# A minibinder against Autophagy-related protein 101

The target was Autophagy-related protein 101 from Agaricales: MTVDLVVDRLTLKDALRGVLHSILFHRLLGTIKPQTFEVLDVTMPGVSDPQIEQLVYEKVDAFWKGIEGGPSKRGQMVVTMAEKKVKKTWFSTGEEEVPWEQWVINAELRQPKNDRDRETFHANLASALTKAIHTILTYTASDRGRSAVPPITDATSISPFPFKVTAKVGNLEIG

The starting binder was: MEEFLKQLDKLFEENPDKFSKEFRKSYKKFFKDFLEKIKDPELKKIAEDAFLTEIKILIKRGIVQ

Structure prediction before any mutation:
């Protein structure tokens, strides 16, 4: 699943935060407190949980620092949903995380040339955020999106499955 | 919207031990507020179906607060 965003310095953090929260909301629903927030007048669903908010903040900040401090103006945020499976060898029993869903948020940093260009730029970004919500909702409701969720075998777990958020700038993982 | 909220209430009432009063209040308010901001009726229907599906998954998981 892929989301494509073109952002500027004023909107990069909020846009990435919004899409990340939208993805995580639909997969963590039930164990988190929901919230809404606005990005360029687009209402986005999100997670009101201190650990999730801190994780998202840290990853978006790492992405921003990688873009701002480096030669590349393009990068991606990757959300991976996994399931823990028992891995047995002749010598030991361990655990491995097997991915079952991945979201790639492609982000490109551009700067508007003037105020009129900025208005068009932000309108295009708002449209892209609305499209992202449409994509997330359509997949979540689809037969494939529903059947992708692993069977639950541990009713004592607060987190239904492990997930990772990673930042890549110029195809290099930075956080 | 009315049918979505009716189905949501039915799911909550059929599973009283899985959904606390605070959970029901906070999620019902969130779903209503979010859905009211969707102008496109087709997208609104998709969102309603997604939210009901996710609640049904939570019922199946057996872990809700």
């Amino acid at each position: 699943m892929t989301v494509d965003l073109v952002v500027d310095r004023l909107t990069l953090k909020d846009a990435l935060r919004g899409v990340l929260h939208s993805i995580l909301f639909h997969r963590l629903l039930g164990t988190i407190k929901p919230q809404t927030f606005e990005v360029l007048d687009v209402t986005m669903p999100g997670v009101s949980d201190p650990q999730i908010e801190q994780l998202v903040y840290e990853k978006v900040d790492a992405f921003w620092k990688g873009i701002e401090g480096g030669p590349s103006k393009r990068g991606q945020m990757v959300v991976t949903m996994a399931e823990k499976k028992v891995k047995k060898t002749w010598f030991s029993t361990g655990e491995e995380e097997v991915p079952w869903e991945q979201w790639v948020i492609n982000a490109e940093l551009r700067q508007p040339k003037n105020d009129r260009d900025r208005e068009t730029f932000h309108a295009n970004l708002a449209s892209a955020l609305t499209k992202a919500i449409h994509t997330i909702l359509t997949y979540t409701a689809s037969d494939r999106g529903r059947s992708a969720v692993p069977p639950i075998t541990d009713a004592t777990s607060i987190s239904p499955f492990p997930f990772k958020v990673t930042a890549k700038v110029g195809n290099l993982e930075i956080g | 919207m009315e049918e979505f909220l009716k189905q949501l209430d039915k799911l909550f009432e059929e599973n009283p031990d899985k959904f606390s009063k605070e959970f029901r209040k906070s999620y019902k308010k969130f779903f209503k507020d979010f859905l009211e901001k969707i102008k496109d009726p087709e997208l609104k229907k998709i969102a309603e179906d997604a939210f009901l599906t996710e609640i049904k998954i939570l019922i199946k998981r057996g872990i809700v607060q």

All structures and outcomes were computed rather than measured, with each effect judged by comparing predicted interfaces.

## The ends of helix 3 and the early part of helix 2

Round 1 put histidine in place of Leu43, early in the binder's helix 3, and brought a large predicted loss. Leucine had rested against His134 on a target helix, whereas the variant could not be placed on the target with confidence. A polar ring may be a poor replacement for an aliphatic side chain here. The starting design remained the incumbent, the best design so far and the basis for the next round.

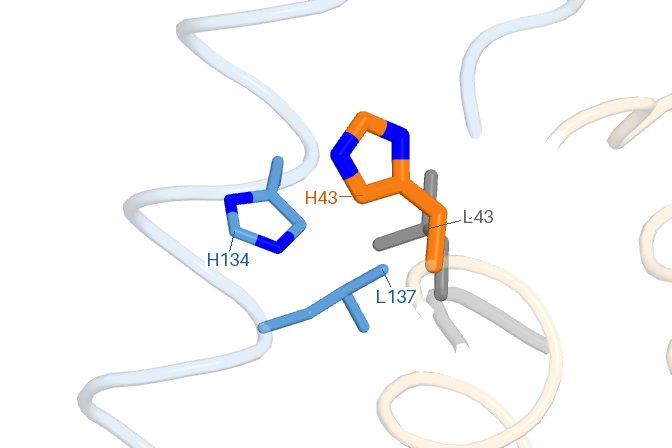
Histidine in place of Leu43 near target His134 and Leu137, with the old side chain gray, the new one orange and target residues blue. These views use one predicted model apiece and draw its polar contacts as dashes; the text goes by what most predictions agree on, which may be fewer bonds.

Round 2 combined glutamate in place of Ser26, in helix 2, with asparagine in place of Arg61, late in helix 3. Predicted binding improved. Serine had only grazed target Pro34, while the longer glutamate lay against both Pro34 and Lys33, whose positive charge may suit it. Asparagine kept arginine's contact with target Ile152 but gave up Pro160, and binder Ile57 gained a contact with target Val149. Neither substitution could be credited alone, and both were carried forward in the new incumbent.

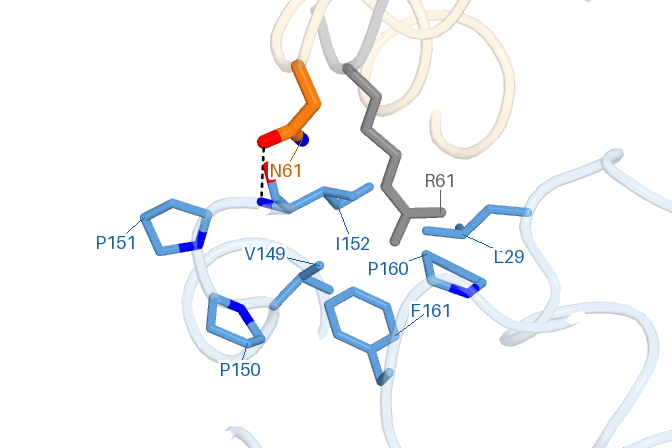
Asparagine in place of Arg61, with target residues including Val149, Ile152 and Pro160.

In round 3, serine in place of Phe23, in helix 2, was strongly disfavored by the calculation. The phenyl ring had covered Gly30 in a target loop, but serine found no lasting partner. The binder shifted, its Glu26 leaving target Lys33 and Pro34 and its Tyr27 leaving target Phe25. The bulky ring probably helped to position this end of the helix.

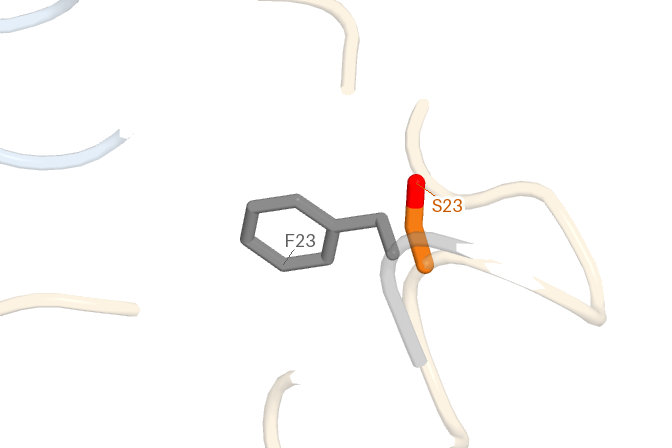
Serine in place of Phe23, with the old binder laid onto the new pose and no target residue near enough to draw.

Round 4 paired phenylalanine in place of Tyr27, in helix 2, with aspartate in place of Leu58, in helix 3, and ranked far lower. Tyr27 had contacted target Phe25 and Pro34 and formed a hydrogen bond to the backbone of target Ile32, while Leu58 had met target Leu29. No reliable arrangement emerged for the variant. Removing the tyrosine hydroxyl could have been costly, as could setting a charge beside a leucine, but the two effects could not be separated.

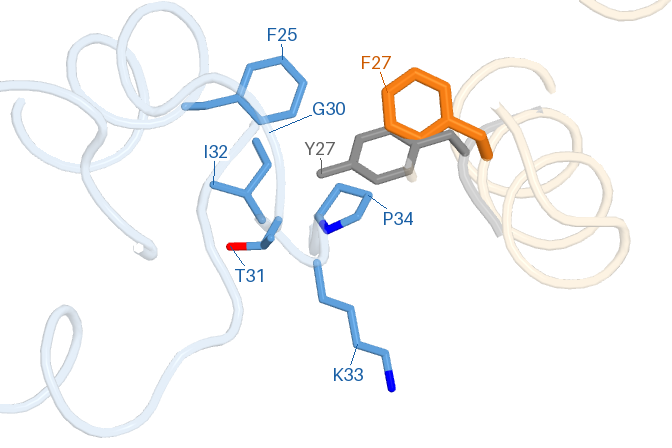
Phenylalanine in place of Tyr27, with target residues including Phe25, Ile32 and Pro34.

With phenylalanine in place of Glu26 in round 5, the modelled interface deteriorated sharply. Glutamate had lain along target Lys33 and Pro34, and after the substitution the binder's placement became uncertain. Since both serine and glutamate had been accommodated, this helix 2 site may prefer a polar side chain to a large hydrophobic ring.

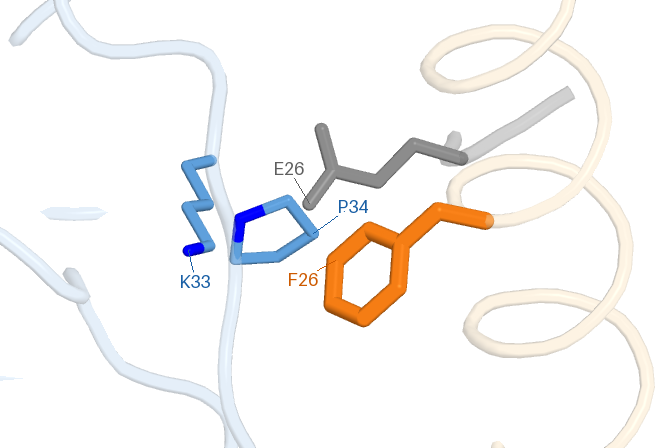
Phenylalanine in place of Glu26, beside target Lys33 and Pro34.

## Along the two contacting helices

Round 6 changed helix 3 with threonine in place of Ile46 and isoleucine in place of Glu54. Predicted binding was greatly reduced. Ile46 had sat against His134, Leu137 and Thr138 on a target helix, and Glu54 against target His26 and Thr140, but the variant had no dependable docking position. Threonine offers less hydrophobic surface than isoleucine, and both new residues branch at the beta carbon, which can be awkward in a helix. Either substitution might have been responsible.

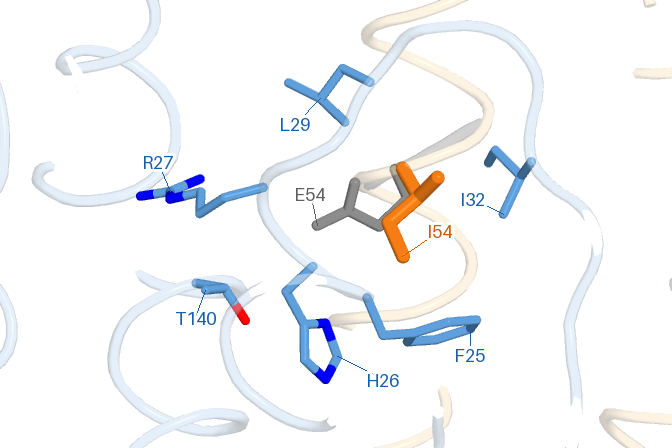
Isoleucine in place of Glu54, with target residues including Phe25, His26 and Thr140.

Methionine in place of Phe31, in helix 2, gave a large predicted loss in round 7. Phenylalanine had only brushed target Phe25, and methionine made no persistent contact. Nearby, binder Tyr27 lost both target Phe25 and its hydrogen bond to Ile32, and binder Glu26 lost target Pro34. This suggested that the ring at position 31 supported its neighbors despite making little contact of its own.

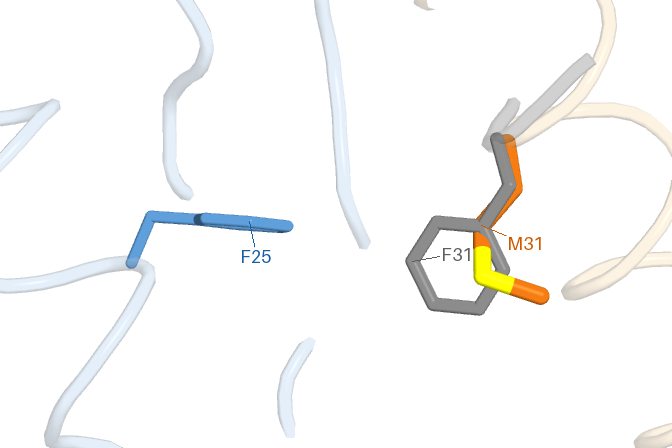
Methionine in place of Phe31, near target Phe25.

Round 8 tried isoleucine in place of Leu43, and predicted binding was essentially unchanged. Leucine's contact with target His134 gave way to glancing contacts with Thr130, His134 and Leu137, and the salt bridge from binder Lys37 to target Glu38 disappeared. Set beside the histidine result, this implied that aliphatic character mattered more here than exact shape. The incumbent kept its leucine.

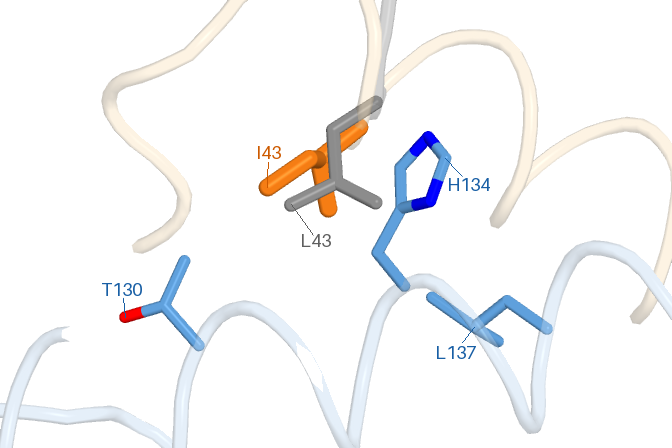
Isoleucine in place of Leu43, with target Thr130, His134 and Leu137.

In round 9, threonine in place of Phe23 ranked lower than the incumbent. Like serine, threonine failed to replace the ring's contact with target Gly30. Binder Glu26 again parted from target Pro34, and binder Tyr27 from target Phe25. The penalty was milder than with serine, but both small polar residues appeared to give this part of helix 2 too little support.

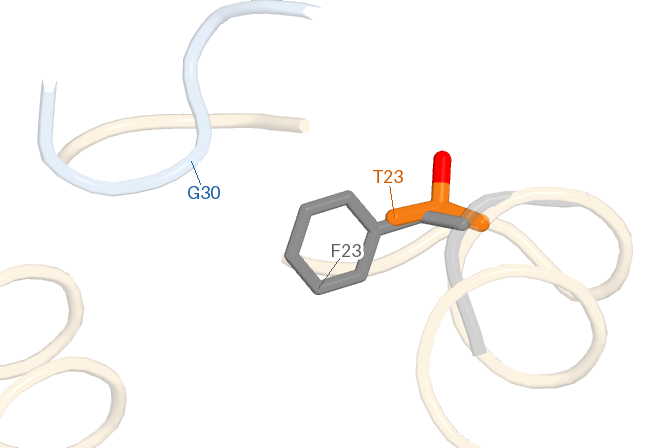
Threonine in place of Phe23, near target Gly30.

Round 10 placed glutamine in place of Glu54, in the middle of helix 3, and was favored by the calculation. Glutamate had touched target His26 and Thr140. Glutamine stayed against His26 and formed hydrogen bonds to it and to the backbone of target Phe25. Its neutral amide can donate hydrogen bonds, which a carboxylate cannot, and is probably easier to bury. Binder Phe23 lost its contact with target Gly30, so that contact alone was unlikely to explain the ring's value. Gln54 joined Glu26 and Asn61 in the incumbent.

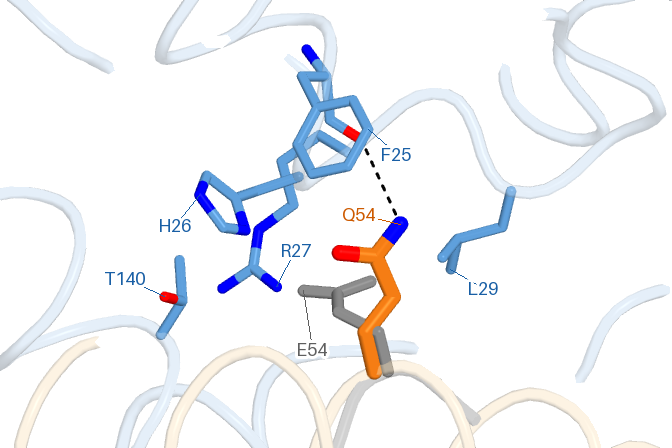
Glutamine in place of Glu54, with target residues including Phe25, His26 and Thr140.

## The target's strands and the patch around its Phe25

Tyrosine in place of Lys37, late in helix 2, greatly reduced predicted binding in round 11. Lysine had reached the target's strands, forming a salt bridge with Glu38 and touching Thr43. The tyrosine variant could not be docked with any certainty. Loss of the charge may have contributed, but the bridge had vanished without penalty in round 8, so a poor fit of the rigid ring was also plausible.

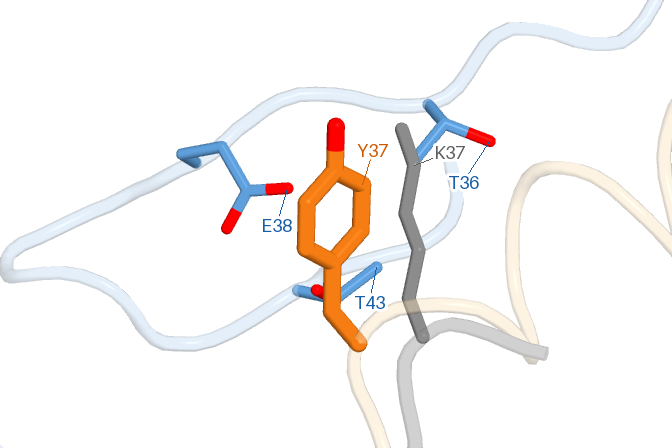
Tyrosine in place of Lys37, with the variant laid onto the earlier design's pose beside target Thr36, Glu38 and Thr43.

Round 12 put leucine in place of Gln54, and the modelled interface improved. Glutamine's hydrogen bonds to target Phe25 and His26 were replaced by nonpolar contact with Phe25, and binder Ala50 gained a contact with target Ala141. The progression from glutamate through glutamine to leucine suggested a site better suited to hydrophobic burial than to charge. Isoleucine, also hydrophobic, had fared badly in round 6, but it is branched differently and had come with a second substitution. The Leu54 variant became the incumbent.

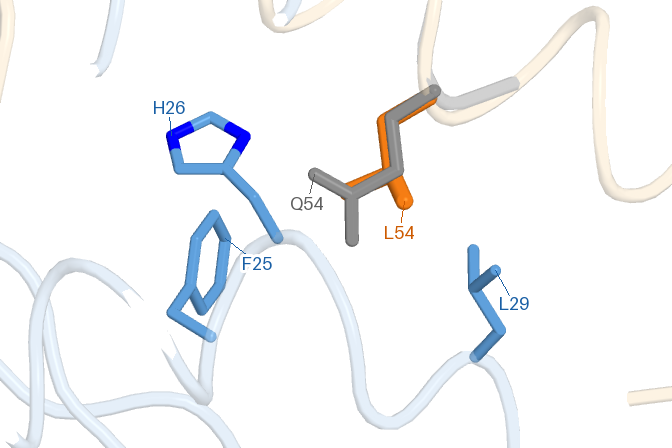
Leucine in place of Gln54, with target Phe25, His26 and Leu29.

Round 13 combined leucine in place of Phe30 with valine in place of Lys37, both in helix 2, for a large predicted loss. Phe30 had contacted target Phe25 and the strand residues Pro34, Gln35 and Pro45, and leucine exchanged Gln35 for Thr36. Valine still met target Thr43 but could not form the salt bridge with Glu38.

Elsewhere, binder Tyr27 lost its hydrogen bond to target Ile32, and binder Ala50 left target Ala141. Binder Phe34 traded target Met44 for Ile133 and Leu137, while binder Phe23 reached target Pro34. The new contacts evidently did not compensate, and this round could not apportion the loss between the substitutions.

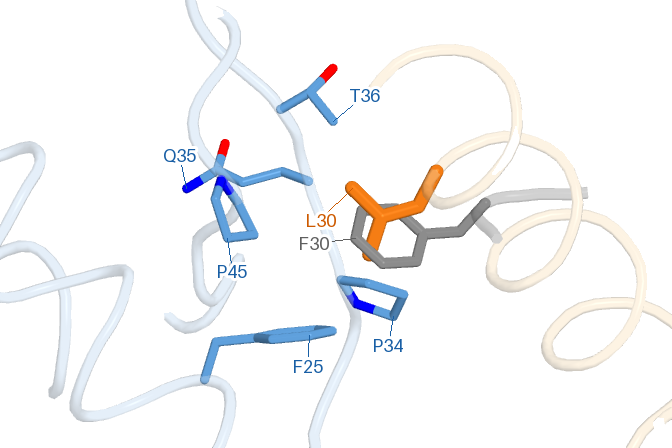
Leucine in place of Phe30, with target Phe25, Pro34, Gln35, Thr36 and Pro45.

Serine in place of Phe51, in helix 3, left predicted binding about the same in round 14. The ring had leaned on target Phe25 and His26, whereas serine held no stable contact. The salt bridge from binder Lys37 and the contact between binder Ala50 and target Ala141 also went. The contacts did not explain why so much could be lost at no clear cost. Phe51 stayed in the incumbent.

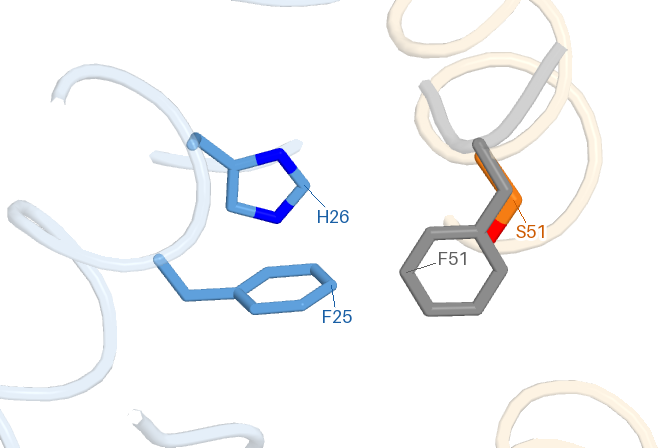
Serine in place of Phe51, near target Phe25 and His26.

Round 15 tested leucine in place of Phe30 alone, and the calculation strongly disfavored it. Leucine retained target Phe25, Pro34 and Gln35 but met Thr36 instead of Pro45. The binder moved, its Glu26 and Tyr27 both lost target Pro34, and the hydrogen bond from Tyr27 to target Ile32 broke. This substitution was thus sufficient for a large predicted loss, leaving the effect of valine in round 13 unresolved. The broad aromatic ring probably seated helix 2 against the strands in a way that leucine could not.

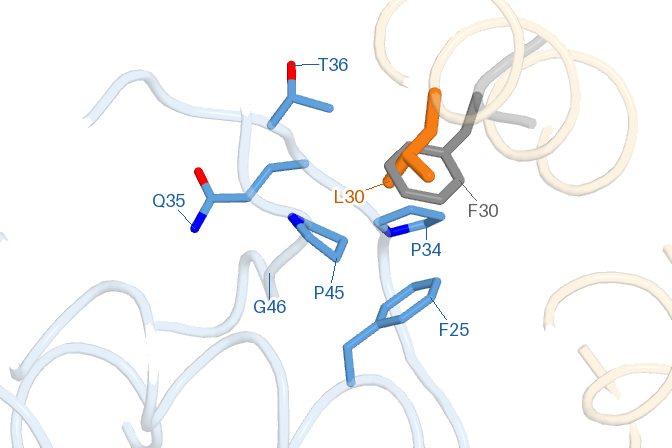
Leucine in place of Phe30, with target residues including Phe25, Pro34, Thr36 and Pro45.

## The binder's C-terminal loop

In round 16, leucine in place of Ile63, in the loop after helix 3, ranked about level with the incumbent. Both side chains contacted Ile152 and Ala155 in a target loop, although binder Ala50 lost target Ala141 in the variant. The site seemed to accept either aliphatic shape, and isoleucine was retained.

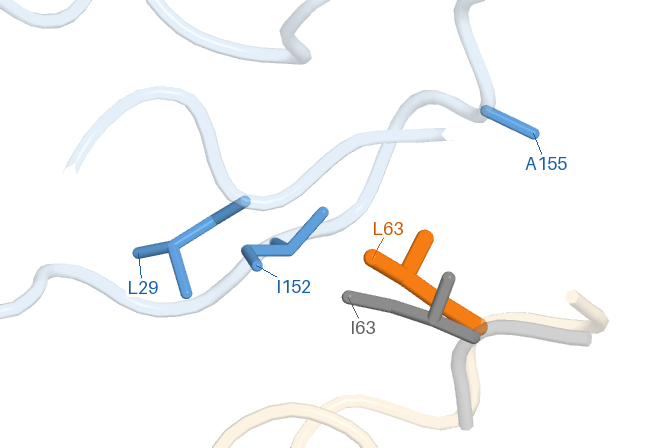
Leucine in place of Ile63, with target Leu29, Ile152 and Ala155.

## The interface as a whole

The best design was the incumbent from round 12, with glutamate in place of Ser26, leucine in place of Glu54 and asparagine in place of Arg61. It ranked far higher than the starting design, and its interface was predicted with confidence.

Its sequence was: MEEFLKQLDKLFEENPDKFSKEFRKEYKKFFKDFLEKIKDPELKKIAEDAFLTLIKILIKNGIVQ

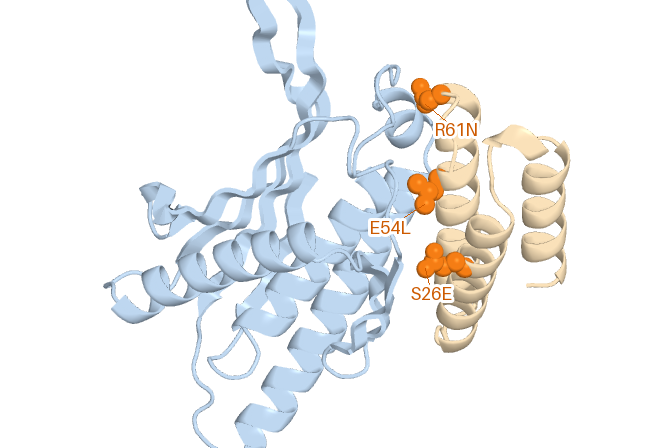
The whole final complex, with the target pale blue, the binder pale orange and the side chains that differ from the start as orange spheres.

On the binder's helix 2, the predictions favored an aromatic face. Phe30 had the clearest support, lying between target Phe25 and the strands, while Phe23 and Phe31 seemed to help indirectly. Binder Tyr27 supplied a hydrogen bond to the backbone of target Ile32, and binder Phe34 covered target Thr43, Met44 and Pro45, though neither was tested alone. Flexible charged residues flanked this face in the best design, with Glu26 beside target Lys33 and Lys37 beside target Glu38.

On helix 3, the predictions favored leucine at position 54, against target Phe25, over glutamine, and glutamine over glutamate. Position 43 suited either leucine or isoleucine near target His134. Binder Ile46 and Leu58 provided hydrophobic contact with target Leu137 and Leu29 respectively, and binder Asn61 formed a hydrogen bond to the backbone of target Ile152, but each of these positions was varied only in a pair. Binder positions 51 and 63 tolerated the replacements tried.

The calculations argued against small polar residues at binder position 23, leucine at 30, methionine at 31, aromatic rings at 26 or 37, and histidine at 43. They also disfavored phenylalanine at 27 together with aspartate at 58, and threonine at 46 together with isoleucine at 54. Overall, they favored keeping the aromatic face of helix 2 intact and presenting nonpolar side chains around the target's Phe25.